Mutating a minibinder against V-type proton ATPase subunit E

A phenylalanine near the end of the target chain sits beside an isoleucine and a leucine, forming a greasy patch edged by glutamates. It belongs to a long, mostly helical site on V-type proton ATPase subunit E from Thermoanaerobacter pseudethanolicus.

Target sequence: MQGIAKIKEKIFEEATEQKNRIIEKAKKEAAEILEKARKQAVQLEAEAEKKAKKVAREEKRKILSIAELEERKRYLEAKQALINEAFVRAENKLLNLEPEKYRDLVYRMILAAAVDGNEEIIVSEADKEKITPELLERVNEALKKQGKAGNIRFSGEKRAIKGGFILKSATVEINCTFDYLLKVQREELETEVARILFEE

Starting binder, 83 residues in three helices: SDEGLTGPERRRRKLDEVASEGNLSDRVDYIVRLFPILPLRRLRRLRNRARGEPYDDSADDAAIERVHRESRAIFRAKRAARQ

Predicted complex (target, then binder):
């Protein structure tokens, strides 16, 4: 019976060693799976953070670009509003000139605008106290000295004019109203007025 | 001073300066001084081109340049006095 006890002991030892090898292999495989999963998680997190930063930078750039365009538009609008105000005030100063200065202005304007001296002048009802027949006599005398007809006369035609006049002939009208001439002046001078107002 | 200002901050500062009543009034006077010489010169040039006629506007040009020179001198003198 001596050999039976030794045989049992060897069988138990071999089963225990095989059990331990199976458990150790399973532990190694589990550790490898966990380590691979950990490395993948770190990589995915890094990639997600990099993508999130890129998206954030692109969105910030878009927001800033839109804000810059909107600020430029508001600046141009405000600049135009101040230029408009300057021209409105200039028109009001011309309309509110003392009667003698108003007549001197109109005198110079007719002499500069008349073509042949046969034009009719259209004035507003409000200006008939300032633009007088005596003024036209002075104009016509000056036109004759220039070698022109000297036959400017009042038109019976009525038009809505705040200040200034219109010269009319059979073929052409010359608009010398203050608002129209200031519009012409603004177009001629647009860059220079902006430079003076904004010292550009 | 404009040192360190962004483009928008500089533009805002300029709007505030121009909007002051003294600065705006001076620029209004400049517009009035050019009236009616400048717009009438423009209209005569257009008419003469349409007719193919030459026009000597050298006297008008000299008068306009004098207004520009005088107005700029006034603006500079007033700016210097404020500083």

All structures and binding effects here are computed, not measured.

True or false: relative to the starting design, H68→L is predicted to favor binding.

Result: False; predicted binding is about the same. In binder helix 3, histidine only grazes target L189, whereas leucine meets V193, I196 and L197. Binder L15 and V18 lose target F198, possibly offsetting that gain. The starting design stays.

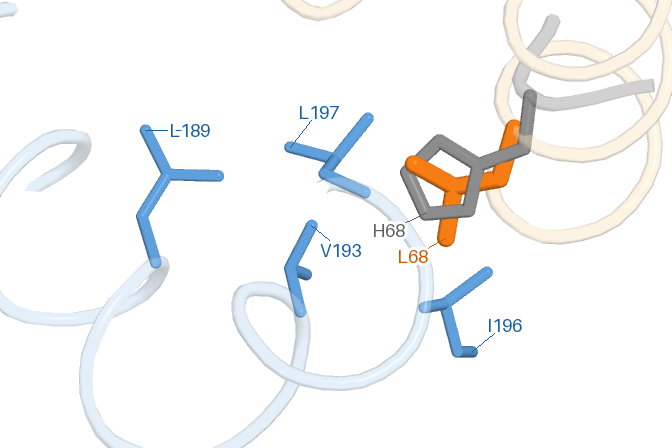
H68→L with target L189, V193, I196 and L197 in blue, the old side chain in gray and the new in orange. Each close-up shows one of several predicted models, with close polar atoms joined by dashes; some don't hold up in repeat predictions, and the text doesn't count them.

A colleague expects the K14→F mutant to bind more poorly than the best design so far. Do the predictions agree?

Result: No, it is predicted to bind more strongly, and F14 is kept. The helix 1 lysine hardly reaches target F198 and E199, while phenylalanine rests against both and E200. The ring probably suits the target's aromatic F198.

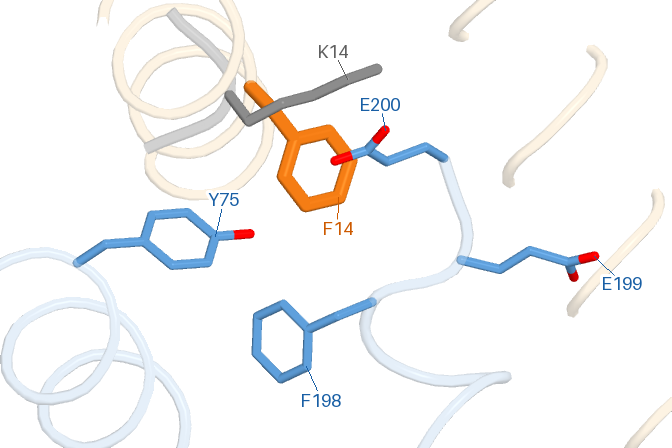
K14→F with target Y75, F198, E199 and E200.

Might L38→I make this a weaker binder in the model?

Result: Not weaker, just equivalent as modelled, so it is set aside. Both isomers contact target Q185, E188 and L189 from helix 2, suggesting that moving the branch point matters little here.

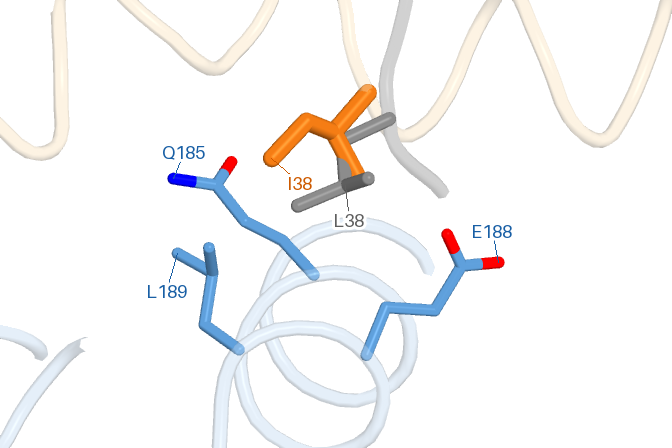
L38→I with target Q185, E188 and L189.

Is L24→M + R27→A a predicted upgrade over the best design so far?

Result: No, it is a predicted sideways move and is not kept. In helix 2, methionine adds target L82, E85 and L197 to leucine's A86 and R89. Alanine touches target I196 and L197 but loses arginine's hydrogen bond to the L197 backbone. The binder shifts, and gains and losses may cancel.

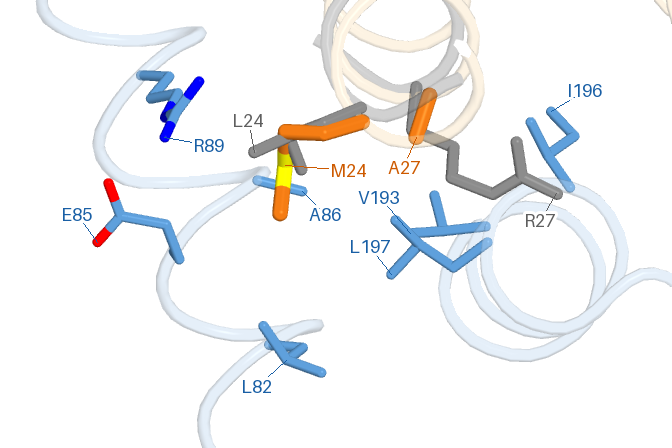
L24→M + R27→A with target L82, E85, A86, R89, I196 and L197.

Which better describes the modelled P8→N mutant: a stronger binder than the best design so far, or a weaker one?

Result: A weaker one, by prediction. The helix 1 proline leans on target E71, which asparagine scarcely reaches, and binder R11 loses its salt bridge to that glutamate. A looser hold on E71 may explain the drop in this design.

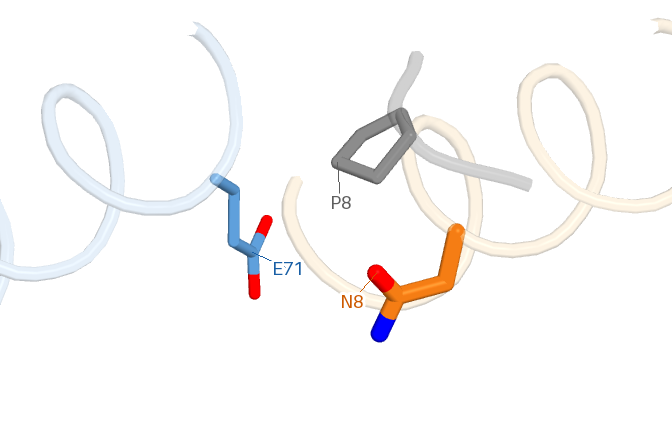
P8→N with target E71, the old binder laid onto the new pose.

True or false: relative to the best design so far, P8→K + F14→K is expected to favor binding.

Result: False; it is expected to disfavor binding. Binder K8 still contacts target E71, and K14 touches F198 and pairs with E199. Losing the helpful ring is a plausible cause, though the two mutations are not separated here.

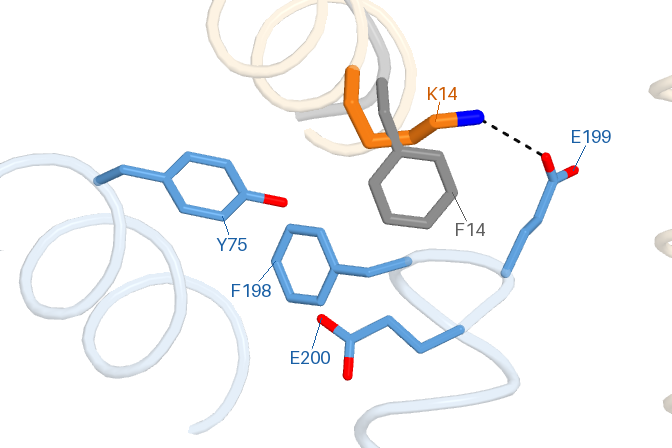
F14→K with target Y75, F198, E199 and E200.

Is a colleague justified in expecting R12→W + N23→D to bind more poorly than the best design so far?

Result: No, computed binding is stronger, and both mutations carry forward. Binder R12 in helix 1 has no lasting target contact, but tryptophan hydrogen-bonds to target E71 and lies against R74, Y75 and A78. Binder position 23 in helix 2 has no steady partner either way. The contacts point to the broad indole, although neither mutation is tested alone.

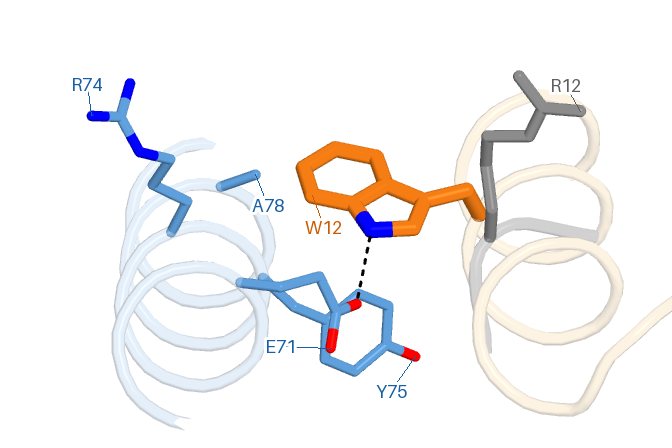
R12→W with target E71, R74, Y75 and A78.

Would L15→Y + L38→N weaken predicted binding?

Result: Yes, the prediction is a weaker binder. Binder L15 nestles among target Y75, A78, K79, L82 and F198; tyrosine keeps only A78 and hydrogen-bonds to R74. Binder N38 retains target L189 but loses Q185 and E188. Extra bulk at 15, polarity at 38, or both may be responsible.

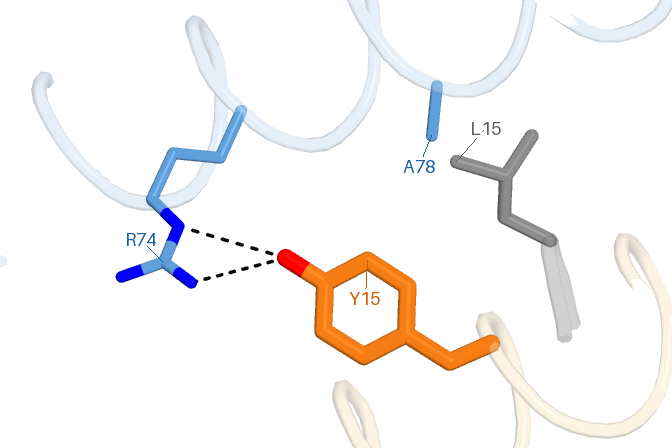
L15→Y with target R74 and A78, the old binder laid onto the new pose.

Is E53→L an upgrade for computed binding?

Result: No, it computes as a sideways move, so E53 stays. This binder loop residue gives up a salt bridge with target K148, and leucine finds no stable partner. New contacts from binder L43 and R47 may compensate.

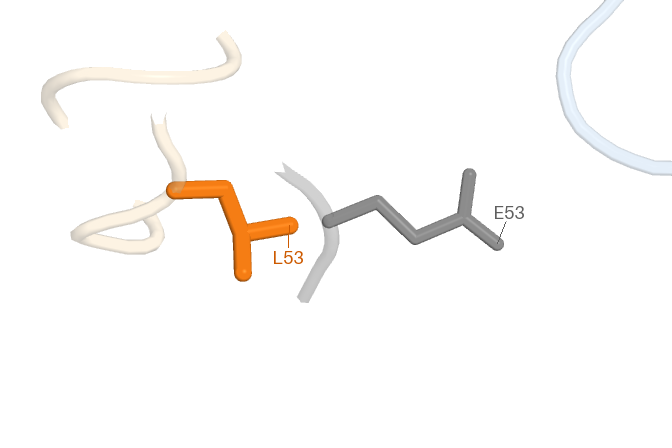
E53→L, the old binder laid onto the new pose, with no target residue near enough to draw.

Is P39→S + D61→L predicted to be a stronger or a weaker binder than the best design so far?

Result: Neither; predicted binding is equivalent, and the pair is dropped. In helix 2, serine trades proline's contact with target L181 and Q185 for a hydrogen bond to Q185, while binder I31 loses its backbone bond to that glutamine. Binder position 61 in helix 3 has no regular contact before or after.

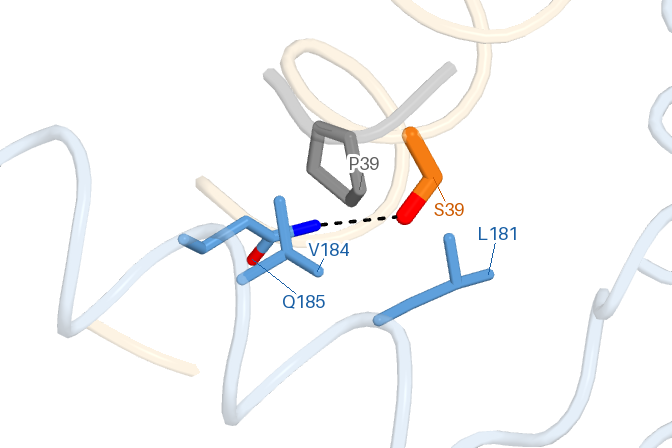
P39→S with target L181, V184 and Q185.

True or false: P8→N + F35→V would improve modelled binding over the best design so far.

Result: False; modelled binding is essentially unaffected, and neither is kept. Binder N8 stays against target E71 this time. In helix 2, valine retains target L181 and L182 but loses F35's contacts with L94, L105 and F178 and its backbone bond to Q185. The contacts do not explain why this costs so little.

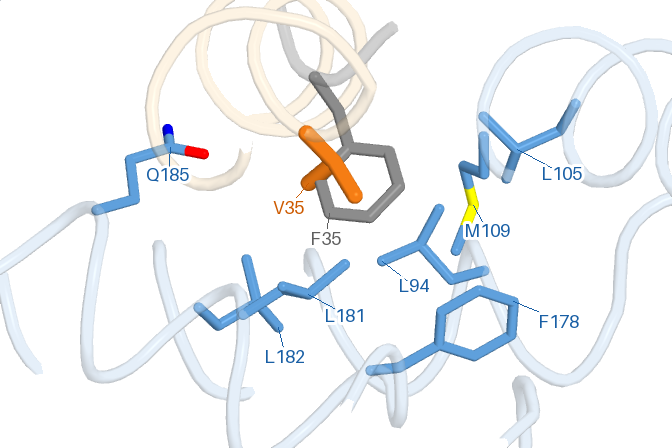
F35→V with target L94, L105, F178, L181, L182 and Q185.

A colleague thinks L38→I + P39→S binds more poorly than the best design so far. Does the model agree?

Result: No, it is predicted to bind slightly more strongly, and both are kept. Binder I38 holds target L189 and exchanges Q185 and E188 for E192, while S39 again replaces proline's packing with a hydrogen bond to Q185. Binder S25 also gains hydrogen bonds to target K93. Neither mutation brings a gain in its earlier setting, so the benefit may depend on the combination.

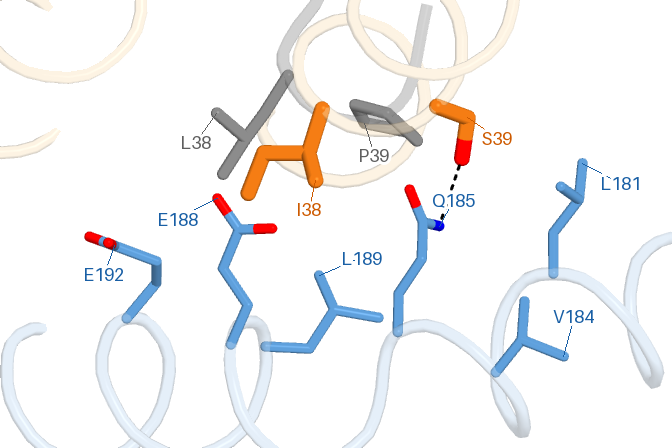
L38→I + P39→S with target L181, Q185, E188, L189 and E192.

Does H68→W make for a weaker predicted binder?

Result: Yes, it is predicted to be weaker. By now binder H68 hydrogen-bonds to target E192 and touches R195 and I196. Tryptophan keeps the latter pair and reaches E199 but abandons E192, so its larger ring may fit less well.

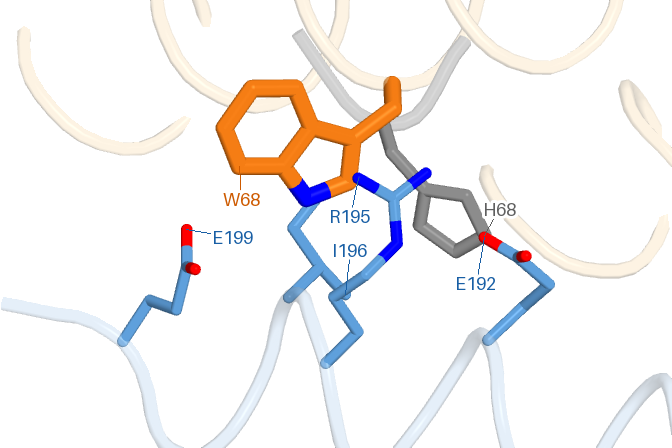
H68→W with target E192, R195, I196 and E199.

Is L40→V + R51→D an expected upgrade for binding?

Result: No, it is an expected downgrade. In helix 2, the shorter valine keeps target R108 but loses M109. Aspartate loses arginine's hydrogen bond to the target V115 backbone and its contact with K148. Either loss could contribute.

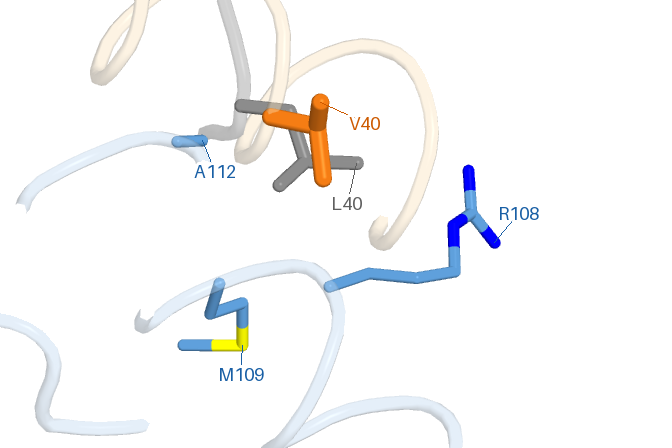
L40→V with target R108, M109 and A112.

Which better describes R51→I in the model: stronger than the best design so far, or weaker?

Result: Weaker, as modelled. Isoleucine only brushes target V115, and its side chain cannot hydrogen-bond. Arginine's reach and donor groups seem to matter, despite the like charge of nearby target K148.

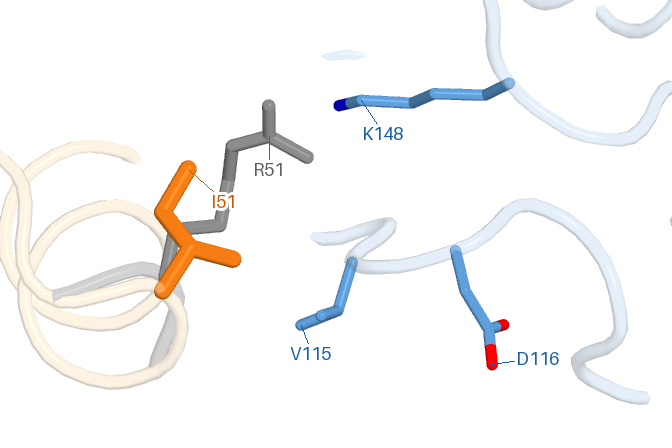
R51→I with target V115, D116 and K148.

True or false: relative to the best design so far, W12→F + Y30→F is predicted to favor binding.

Result: False; it is predicted to disfavor binding. Binder F12 keeps target R74 and Y75 but loses A78 and the hydrogen bond to E71. In helix 2, F30 adds target E192 and V193 to tyrosine's I196. The missing indole is the likelier cause, though it is not isolated.

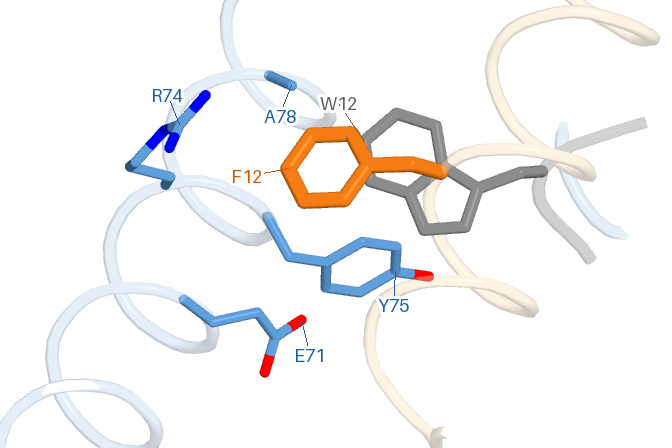
W12→F with target E71, R74, Y75 and A78.

Is W12→I + R27→L, as a colleague suspects, predicted to bind more poorly than the best design so far?

Result: Yes, predicted binding falls. Binder I12 holds none of tryptophan's contacts. Binder L27 meets target A86, V193 and L197 but cannot replace arginine's hydrogen bonds to the I196 and L197 backbone. Both losses may count.

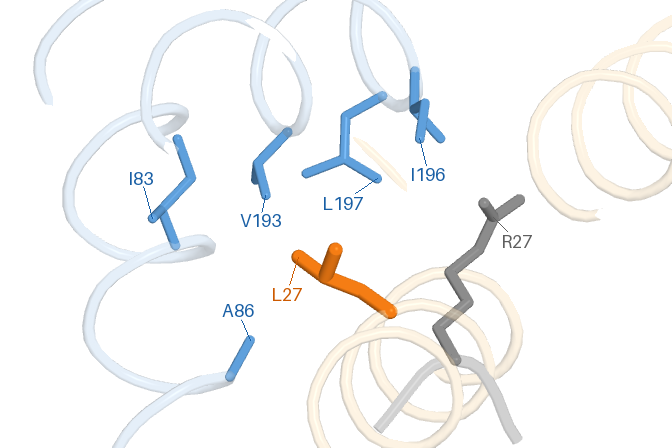
R27→L with target I83, A86, V193, I196 and L197.

Might R76→N weaken computed binding?

Result: Yes, it computes as a weaker binder. From helix 3, arginine lies against target E200 and hydrogen-bonds to its backbone. Asparagine, probably too short, makes no lasting contact.

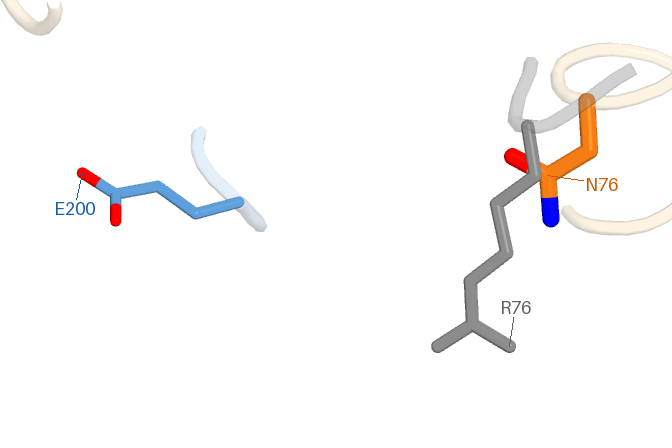
R76→N with target E200.

The best design overall carries R12→W + K14→F + N23→D + L38→I + P39→S. It is predicted to bind far better than the start, with a confidently modelled interface.

Final sequence: SDEGLTGPERRWRFLDEVASEGDLSDRVDYIVRLFPIISLRRLRRLRNRARGEPYDDSADDAAIERVHRESRAIFRAKRAARQ

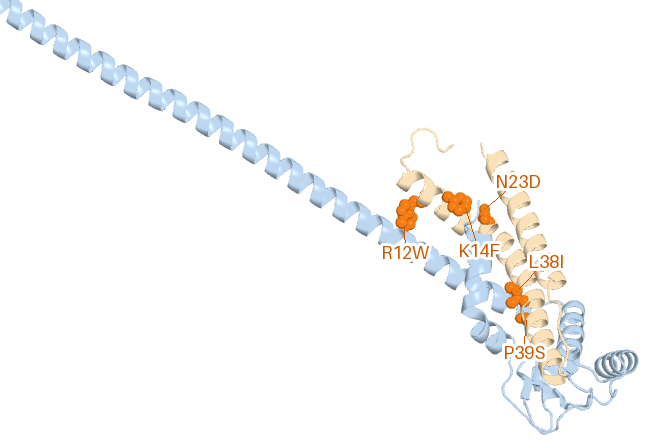
The final complex, with the target pale blue, the binder pale orange and side chains that differ from the start as orange spheres.

The predictions favor aromatic side chains on binder helix 1: tryptophan at 12 against target E71, R74, Y75 and A78, and phenylalanine at 14 against target F198, with leucine retained at 15. In helix 2, they slightly favor isoleucine at 38, on target L189, together with serine at 39, bonded to target Q185. Binder V28, I31, V32 and F35 supply further nonpolar contact, although valine at 35 is tolerated in the pair tested.

The favored design also keeps polar side chains that reach specific partners: binder R51 and R76 bond to the target backbone at V115 and E200, and binder H68 bonds to target E192. The predictions argue against shortening those arginines, putting tryptophan at 68, shrinking the ring at 12 or loosening the hold on target E71. Added hydrophobicity alone is not enough, as leucine at binder position 53 or 68 brings no predicted gain.